# Substitutions in an antibody Fv against UPF0122 protein DGO70_04080

The target, UPF0122 protein DGO70_04080 from Veillonellaceae: MFLENIVQKGELLDCYGALLTVRQRECLELYYNENLTLAEIAEYFHISRQAVHDAMRHGEEQLENYEAALHVASARLKRKKAAEEISLLLSDTAREEAAPLLKVLTD

The starting Fv: VH: EVQLVQSGAEVKKPGASVKVSCKASGYTFDDYMIHWVRQAPGQGLEWIGGIILFLGFTVYRRKFQGRVTMTADTSTSTVYMELSSLRSEDTAVYYCARTSDKAPIAVWGQGTLVTVSS VL: DVQVTQSPSSLSASVGDRVTITCRSSQSLDSRYGNNRLSWYLHKPGKAPQLLIYEASNRASGVPDRFSGSGSGTDFTLTISSLQPEDFATYYCMQDFNRSLTFGQGTKVEIK

Numbering is sequential along each chain. Antibody residues carry a VH or VL prefix, and unprefixed residues belong to the target. All structures and outcomes here are computed predictions, not measurements.

The site is largely helical. CDR-H2 lies against Tyr31, Leu38, His53 and Met56, while CDR-H1 and CDR-H3 offer aspartates to Arg49. VL meets the loop around Asn35 and the acidic Glu34 and Glu40.

## VH F57Y and VL R99Y

VH Phe57 rests against Asn5 and Lys9, and VL Arg99 hydrogen-bonds to Asn35 and the backbones of Tyr31 and Leu36. This mutant is predicted to show weaker binding than the starting Fv, which remains the working design. The mutant cannot be placed reliably on the target, so contacts offer no explanation.

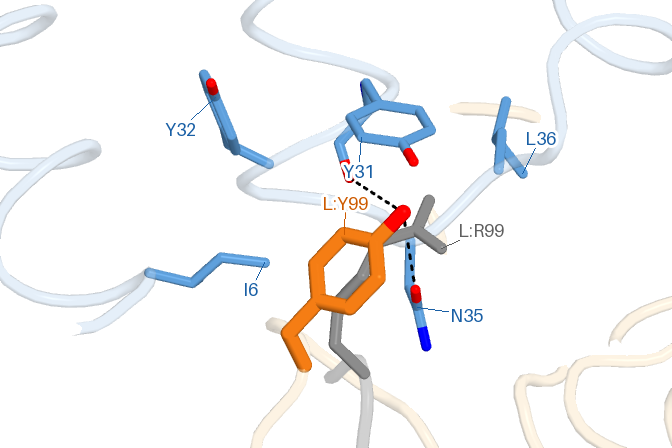
VL R99Y, with the old side chain gray, the new one orange, and target residues including Tyr31, Asn35 and Leu36 blue. In every panel, a dashed line is a polar contact in that particular model; some don't hold up in repeat predictions, and the text doesn't count them.

## VL R99S

Here VL Arg99, with its bonds around Asn35, is replaced alone. The substitution is predicted to make a worse binder and is dropped. Again no trustworthy pose emerges, but serine may be too short to reach arginine's partners.

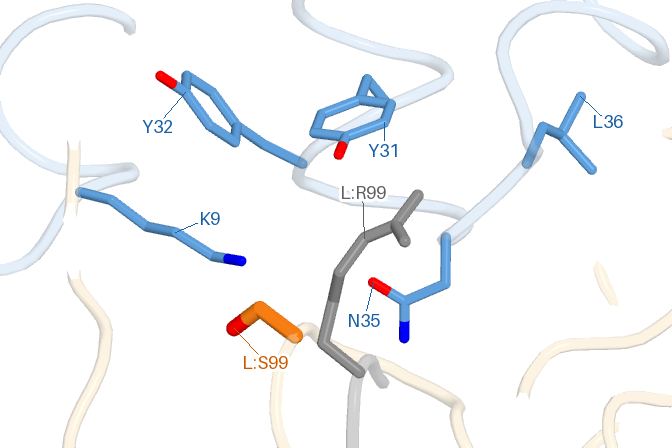
VL R99S beside Tyr31, Asn35 and Leu36.

## VH G56R

VH Gly56, in CDR-H2, has no consistent contact with the target. With arginine there, predicted binding improves, and the mutant becomes the working design. VH Arg56 forms a salt bridge with Glu64, and VH Phe54 trades contact with Tyr31 for Arg57. The gain may owe as much to reshaping the loop by replacing glycine as to the charge.

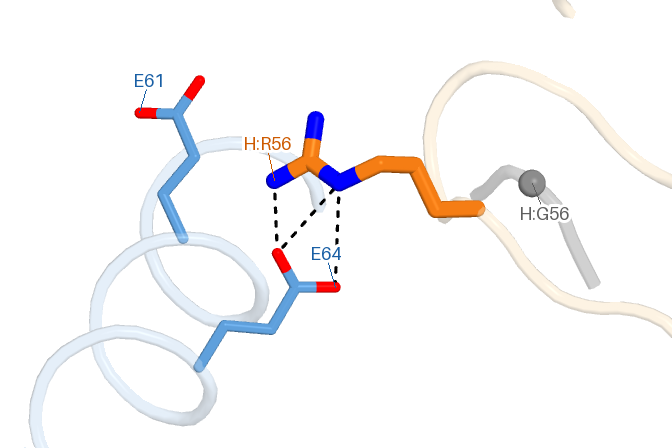
VH G56R with Glu61 and Glu64.

## VH D101E and VL Y33S

VH Asp101 pairs with Arg49, touches Ala39 and bonds through its backbone to Thr37. VL Tyr33 lies against Leu30, Glu34, Leu36 and Tyr44. Binding is expected to decrease relative to the working design, so neither substitution is kept. Glutamate preserves the salt bridge but loses the Thr37 bond, and serine only grazes Leu36. Either loss could be responsible.

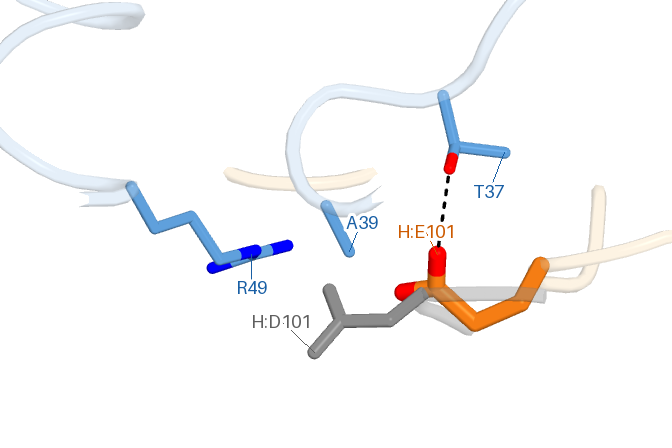
VH D101E with Thr37, Ala39 and Arg49.

## VL E55A

VL Glu55, in CDR-L2, sits near Glu40, another carboxylate. The mutant is predicted to bind more tightly than the working design, and replaces it. Alanine makes no lasting contact, but VL Arg37 regains a salt bridge with Glu40 seen in the starting Fv. Removing the acid probably relieves repulsion and favors that pairing.

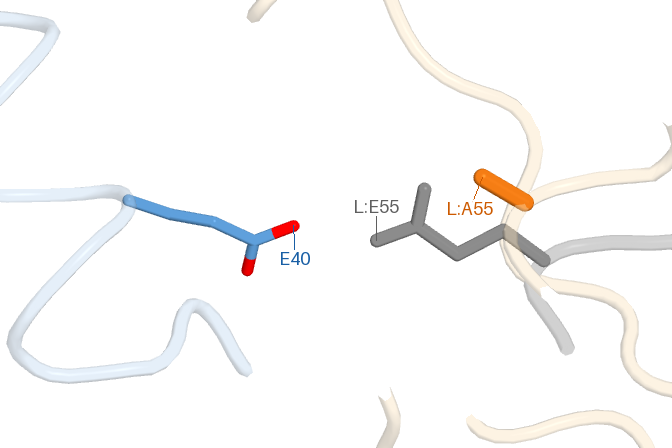
VL E55A with Glu40.

## VL F97K

VL Phe97, in CDR-L3, only brushes Glu34 and Asn35. The mutant is expected to bind on par with the working design, which stays. Lysine's contacts are just as faint, suggesting that this side chain contributes little to the interface.

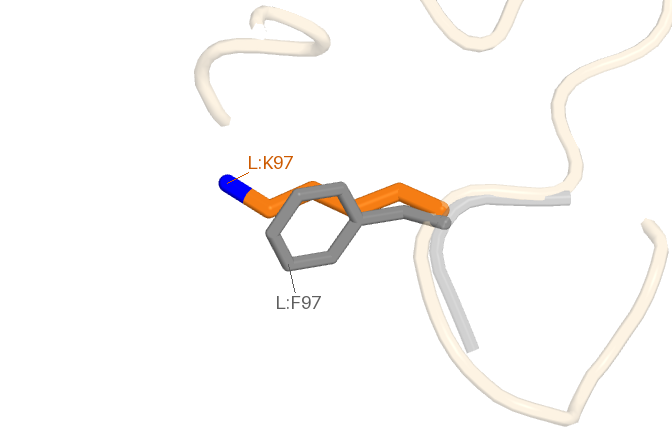
VL F97K, with no target residue near enough to draw.

## VH F54L

VH Phe54 nestles among Leu38, His53, Met56 and Arg57. Leucine makes for a far worse binder in the prediction and is discarded. It reaches the same residues, so their identity does not explain the drop. A broad, flat ring probably fills this surface better than a smaller branched chain, and neighboring CDR-H2 residues also lose contacts with Phe2, Leu3 and Ile6.

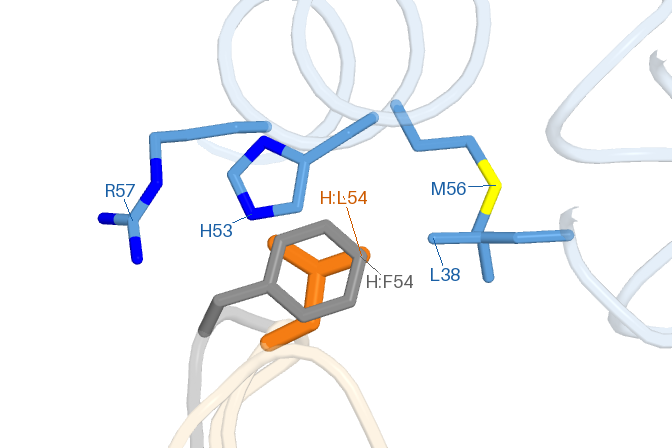
VH F54L among Leu38, His53, Met56 and Arg57.

## VL Y33I and VL R99K

VL Tyr33 covers Leu30, Glu34, Leu36 and Tyr44, while VL Arg99 now touches Ile6 and bonds to Asn35 and the Tyr31 backbone. Modelled binding improves, and both substitutions enter the working design. Isoleucine settles against Leu36, Glu40 and Tyr44. Lysine keeps arginine's hydrogen bonds and adds contact with Tyr32, so a long, positively charged donor seems to be what that position needs. Neither substitution can be credited separately.

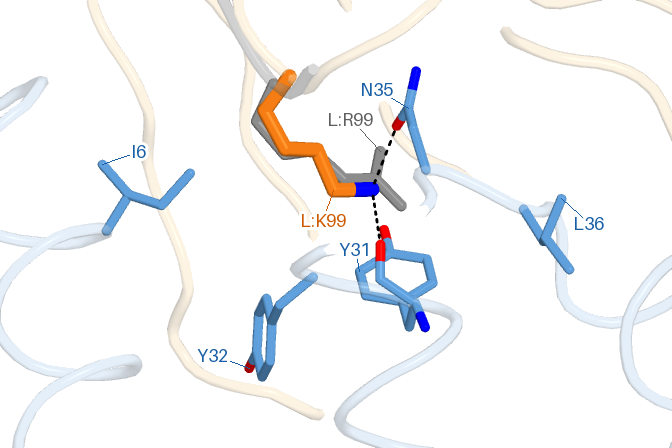
VL R99K with Ile6, Tyr31, Tyr32 and Asn35.

## VH L55M and VH T58L

VH Leu55 contacts Tyr31, Met56 and Glu60 and bonds through its backbone to Lys9. The backbone of VH Thr58 bonds to Asn5. Binding is expected to fall far below that of the working design, and the pair is dropped. Methionine exchanges Tyr31 for Tyr32, the new leucine touches Phe2, and both hydrogen bonds disappear. Either substitution may have unseated CDR-H2.

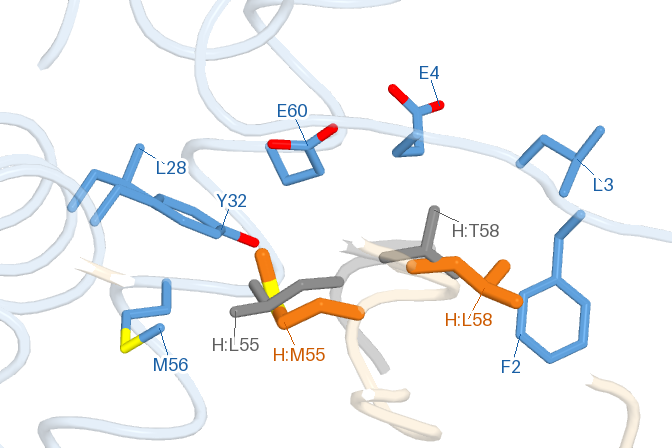
VH L55M and VH T58L with target residues including Phe2, Tyr32, Met56 and Glu60.

## VL N98Q

VL Asn98 hydrogen-bonds to Asn35 through its own backbone. The mutant is predicted to bind about as well as the working design and is not adopted. Glutamine keeps the bond, as one might expect for a main-chain interaction.

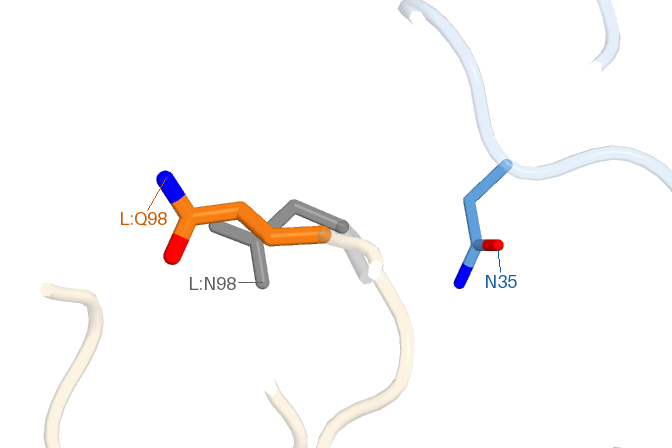
VL N98Q with Asn35.

## VH K102R

VH Lys102, in CDR-H3, has no stable partner on the target. The mutant is expected to match the working design in binding, so lysine stays. Arginine does form a salt bridge with Glu43, but such a pair may barely repay the cost of shedding water and ordering a flexible side chain.

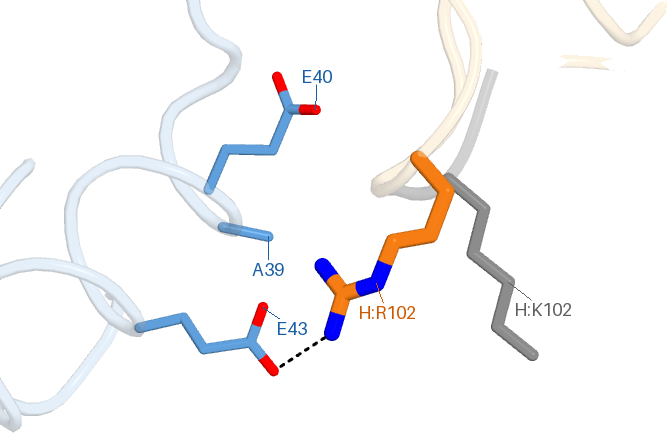
VH K102R with Ala39, Glu40 and Glu43.

## VL N98G

This substitution removes the side chain of VL Asn98, whose backbone bonds to Asn35. It is predicted to make a worse binder and is left out. The bond survives, but neighboring VL Lys99 loses its hold on Tyr31. Since glutamine is tolerated, glycine's flexibility probably loosens CDR-L3.

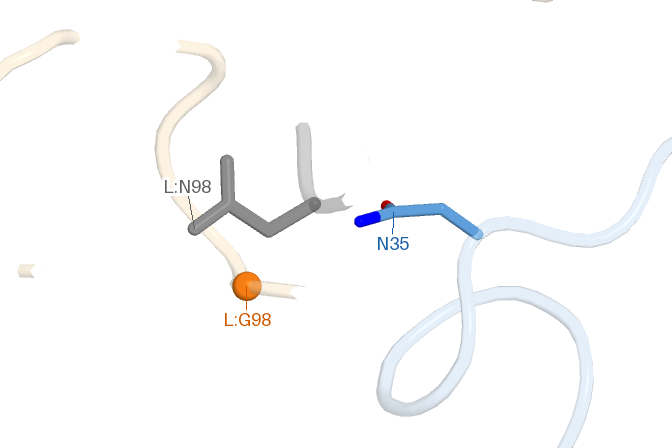
VL N98G with Asn35.

## VH I52D and VH K102R

VH Ile52 leans on Tyr31, while VH Lys102 still lacks a steady partner. Computed binding improves, and the working design takes both substitutions. Aspartate stays against Tyr31 and adds a hydrogen bond, plausibly to its hydroxyl, while arginine only skims Glu40. VH Phe54 and VH Leu55 gain contact with Tyr31 and Tyr32 respectively, although VH Asp31 loses its salt bridge with Arg49. Because VH K102R alone makes little difference, VH I52D is the likelier source of the gain.

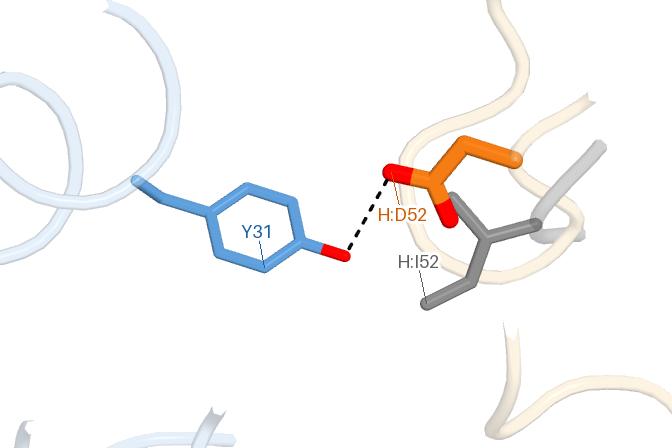
VH I52D with Tyr31.

## VH R56I and VH F57V

VH Arg56 now lies against Leu3, and VH Phe57 spans Ile6, Lys9, Tyr31 and Tyr32. Binding is expected to decrease, so the working design stands. Isoleucine scarcely reaches Phe2 and Lys9, and valine keeps Ile6 and Lys9 but loses both tyrosines. The missing ring is a plausible cause, though β-branching at either position could also strain the loop.

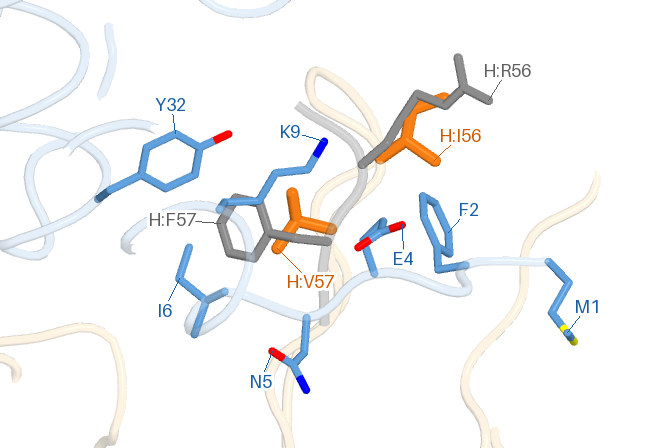
VH R56I and VH F57V with target residues including Phe2, Ile6, Lys9 and Tyr32.

## VH F54Y

VH Phe54 now touches Tyr31 as well as Leu38, His53, Met56 and Arg57. The mutant is predicted to bind about as tightly as the working design, which keeps phenylalanine. Tyrosine preserves the packing and adds hydrogen bonds to His53 and, through its backbone, Arg57. Taken with the leucine mutant, this suggests that the ring matters more than extra polar contacts.

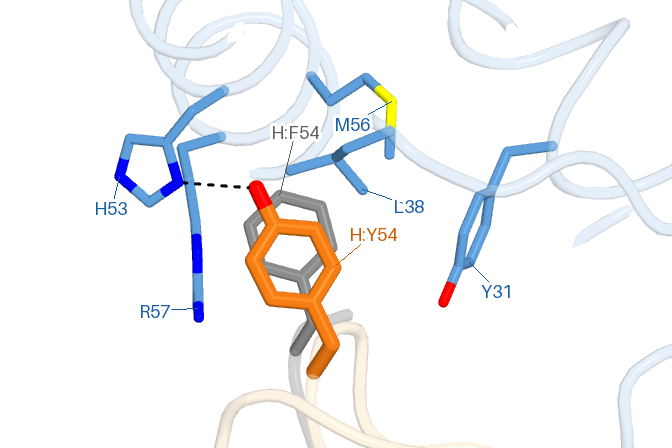
VH F54Y among Tyr31, Leu38, His53, Met56 and Arg57.

## VH R56L

VH Arg56 contacts Leu3 and no longer pairs with Glu64. With leucine there, predicted binding is essentially unaffected, and arginine is retained. Leucine meets Leu3 too, so the charge appears dispensable at this stage. That points tentatively to VH F57V as the liability when it accompanies VH R56I.

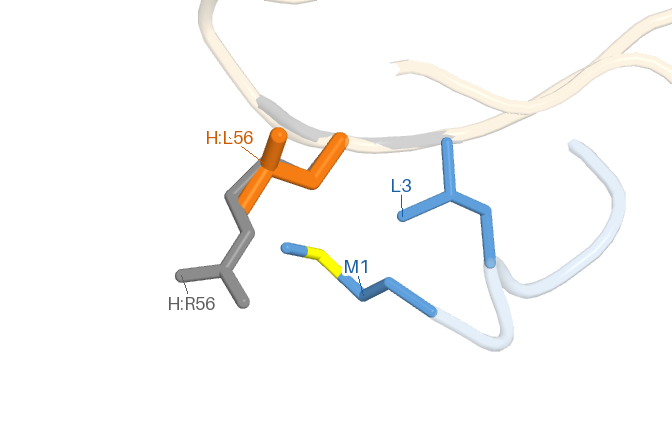
VH R56L with Met1 and Leu3.

## The resulting design

The best design overall: VH: EVQLVQSGAEVKKPGASVKVSCKASGYTFDDYMIHWVRQAPGQGLEWIGGIDLFLRFTVYRRKFQGRVTMTADTSTSTVYMELSSLRSEDTAVYYCARTSDRAPIAVWGQGTLVTVSS VL: DVQVTQSPSSLSASVGDRVTITCRSSQSLDSRIGNNRLSWYLHKPGKAPQLLIYAASNRASGVPDRFSGSGSGTDFTLTISSLQPEDFATYYCMQDFNKSLTFGQGTKVEIK

It carries VH I52D, G56R and K102R with VL Y33I, E55A and R99K. It is predicted to bind far better than the starting Fv, with a confidently modelled interface. The target's N-terminus lies along VH, with main-chain hydrogen bonds from VH Thr58 to Glu4 and Ile6, and from framework VH Ala72 to Met1.

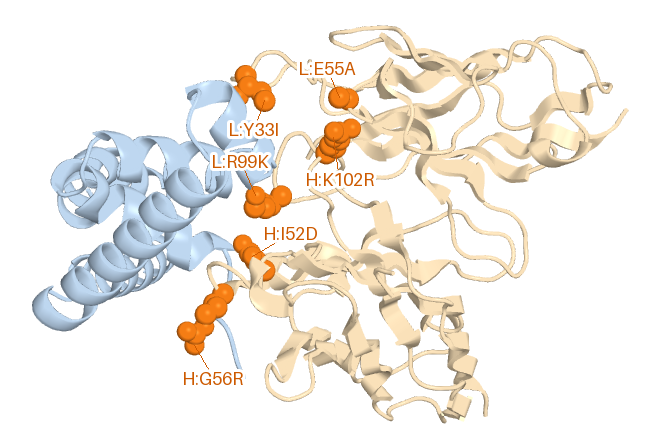
The final complex, with the target pale blue, the Fv pale orange, and side chains that differ from the start as orange spheres.

## What this target wants from a binder

The predictions favor a closely packed CDR-H2 around Tyr31. That means an aromatic ring at VH 54, probably another at VH 57, and a hydrogen-bond acceptor such as aspartate at VH 52. VH 56 accepts arginine or leucine. VH Leu55 and VH Thr58 are safest retained, though they are only varied together.

In VL, the predictions favor a long, positive donor at VL 99 for Asn35 and the Tyr31 backbone, and probably a sizeable hydrophobic side chain at VL 33 against Leu36 and Tyr44. Salt bridges from VL Arg37 to Glu40 and from VH Asp101 to Arg49 complete the interface.

The predictions disfavor an acid at VL 55, glycine at VH 56 or VL 98, serine at VL 99 and especially leucine at VH 54. Extra polar contacts alone, from tyrosine at VH 54 or arginine at VH 102, bring no clear predicted gain.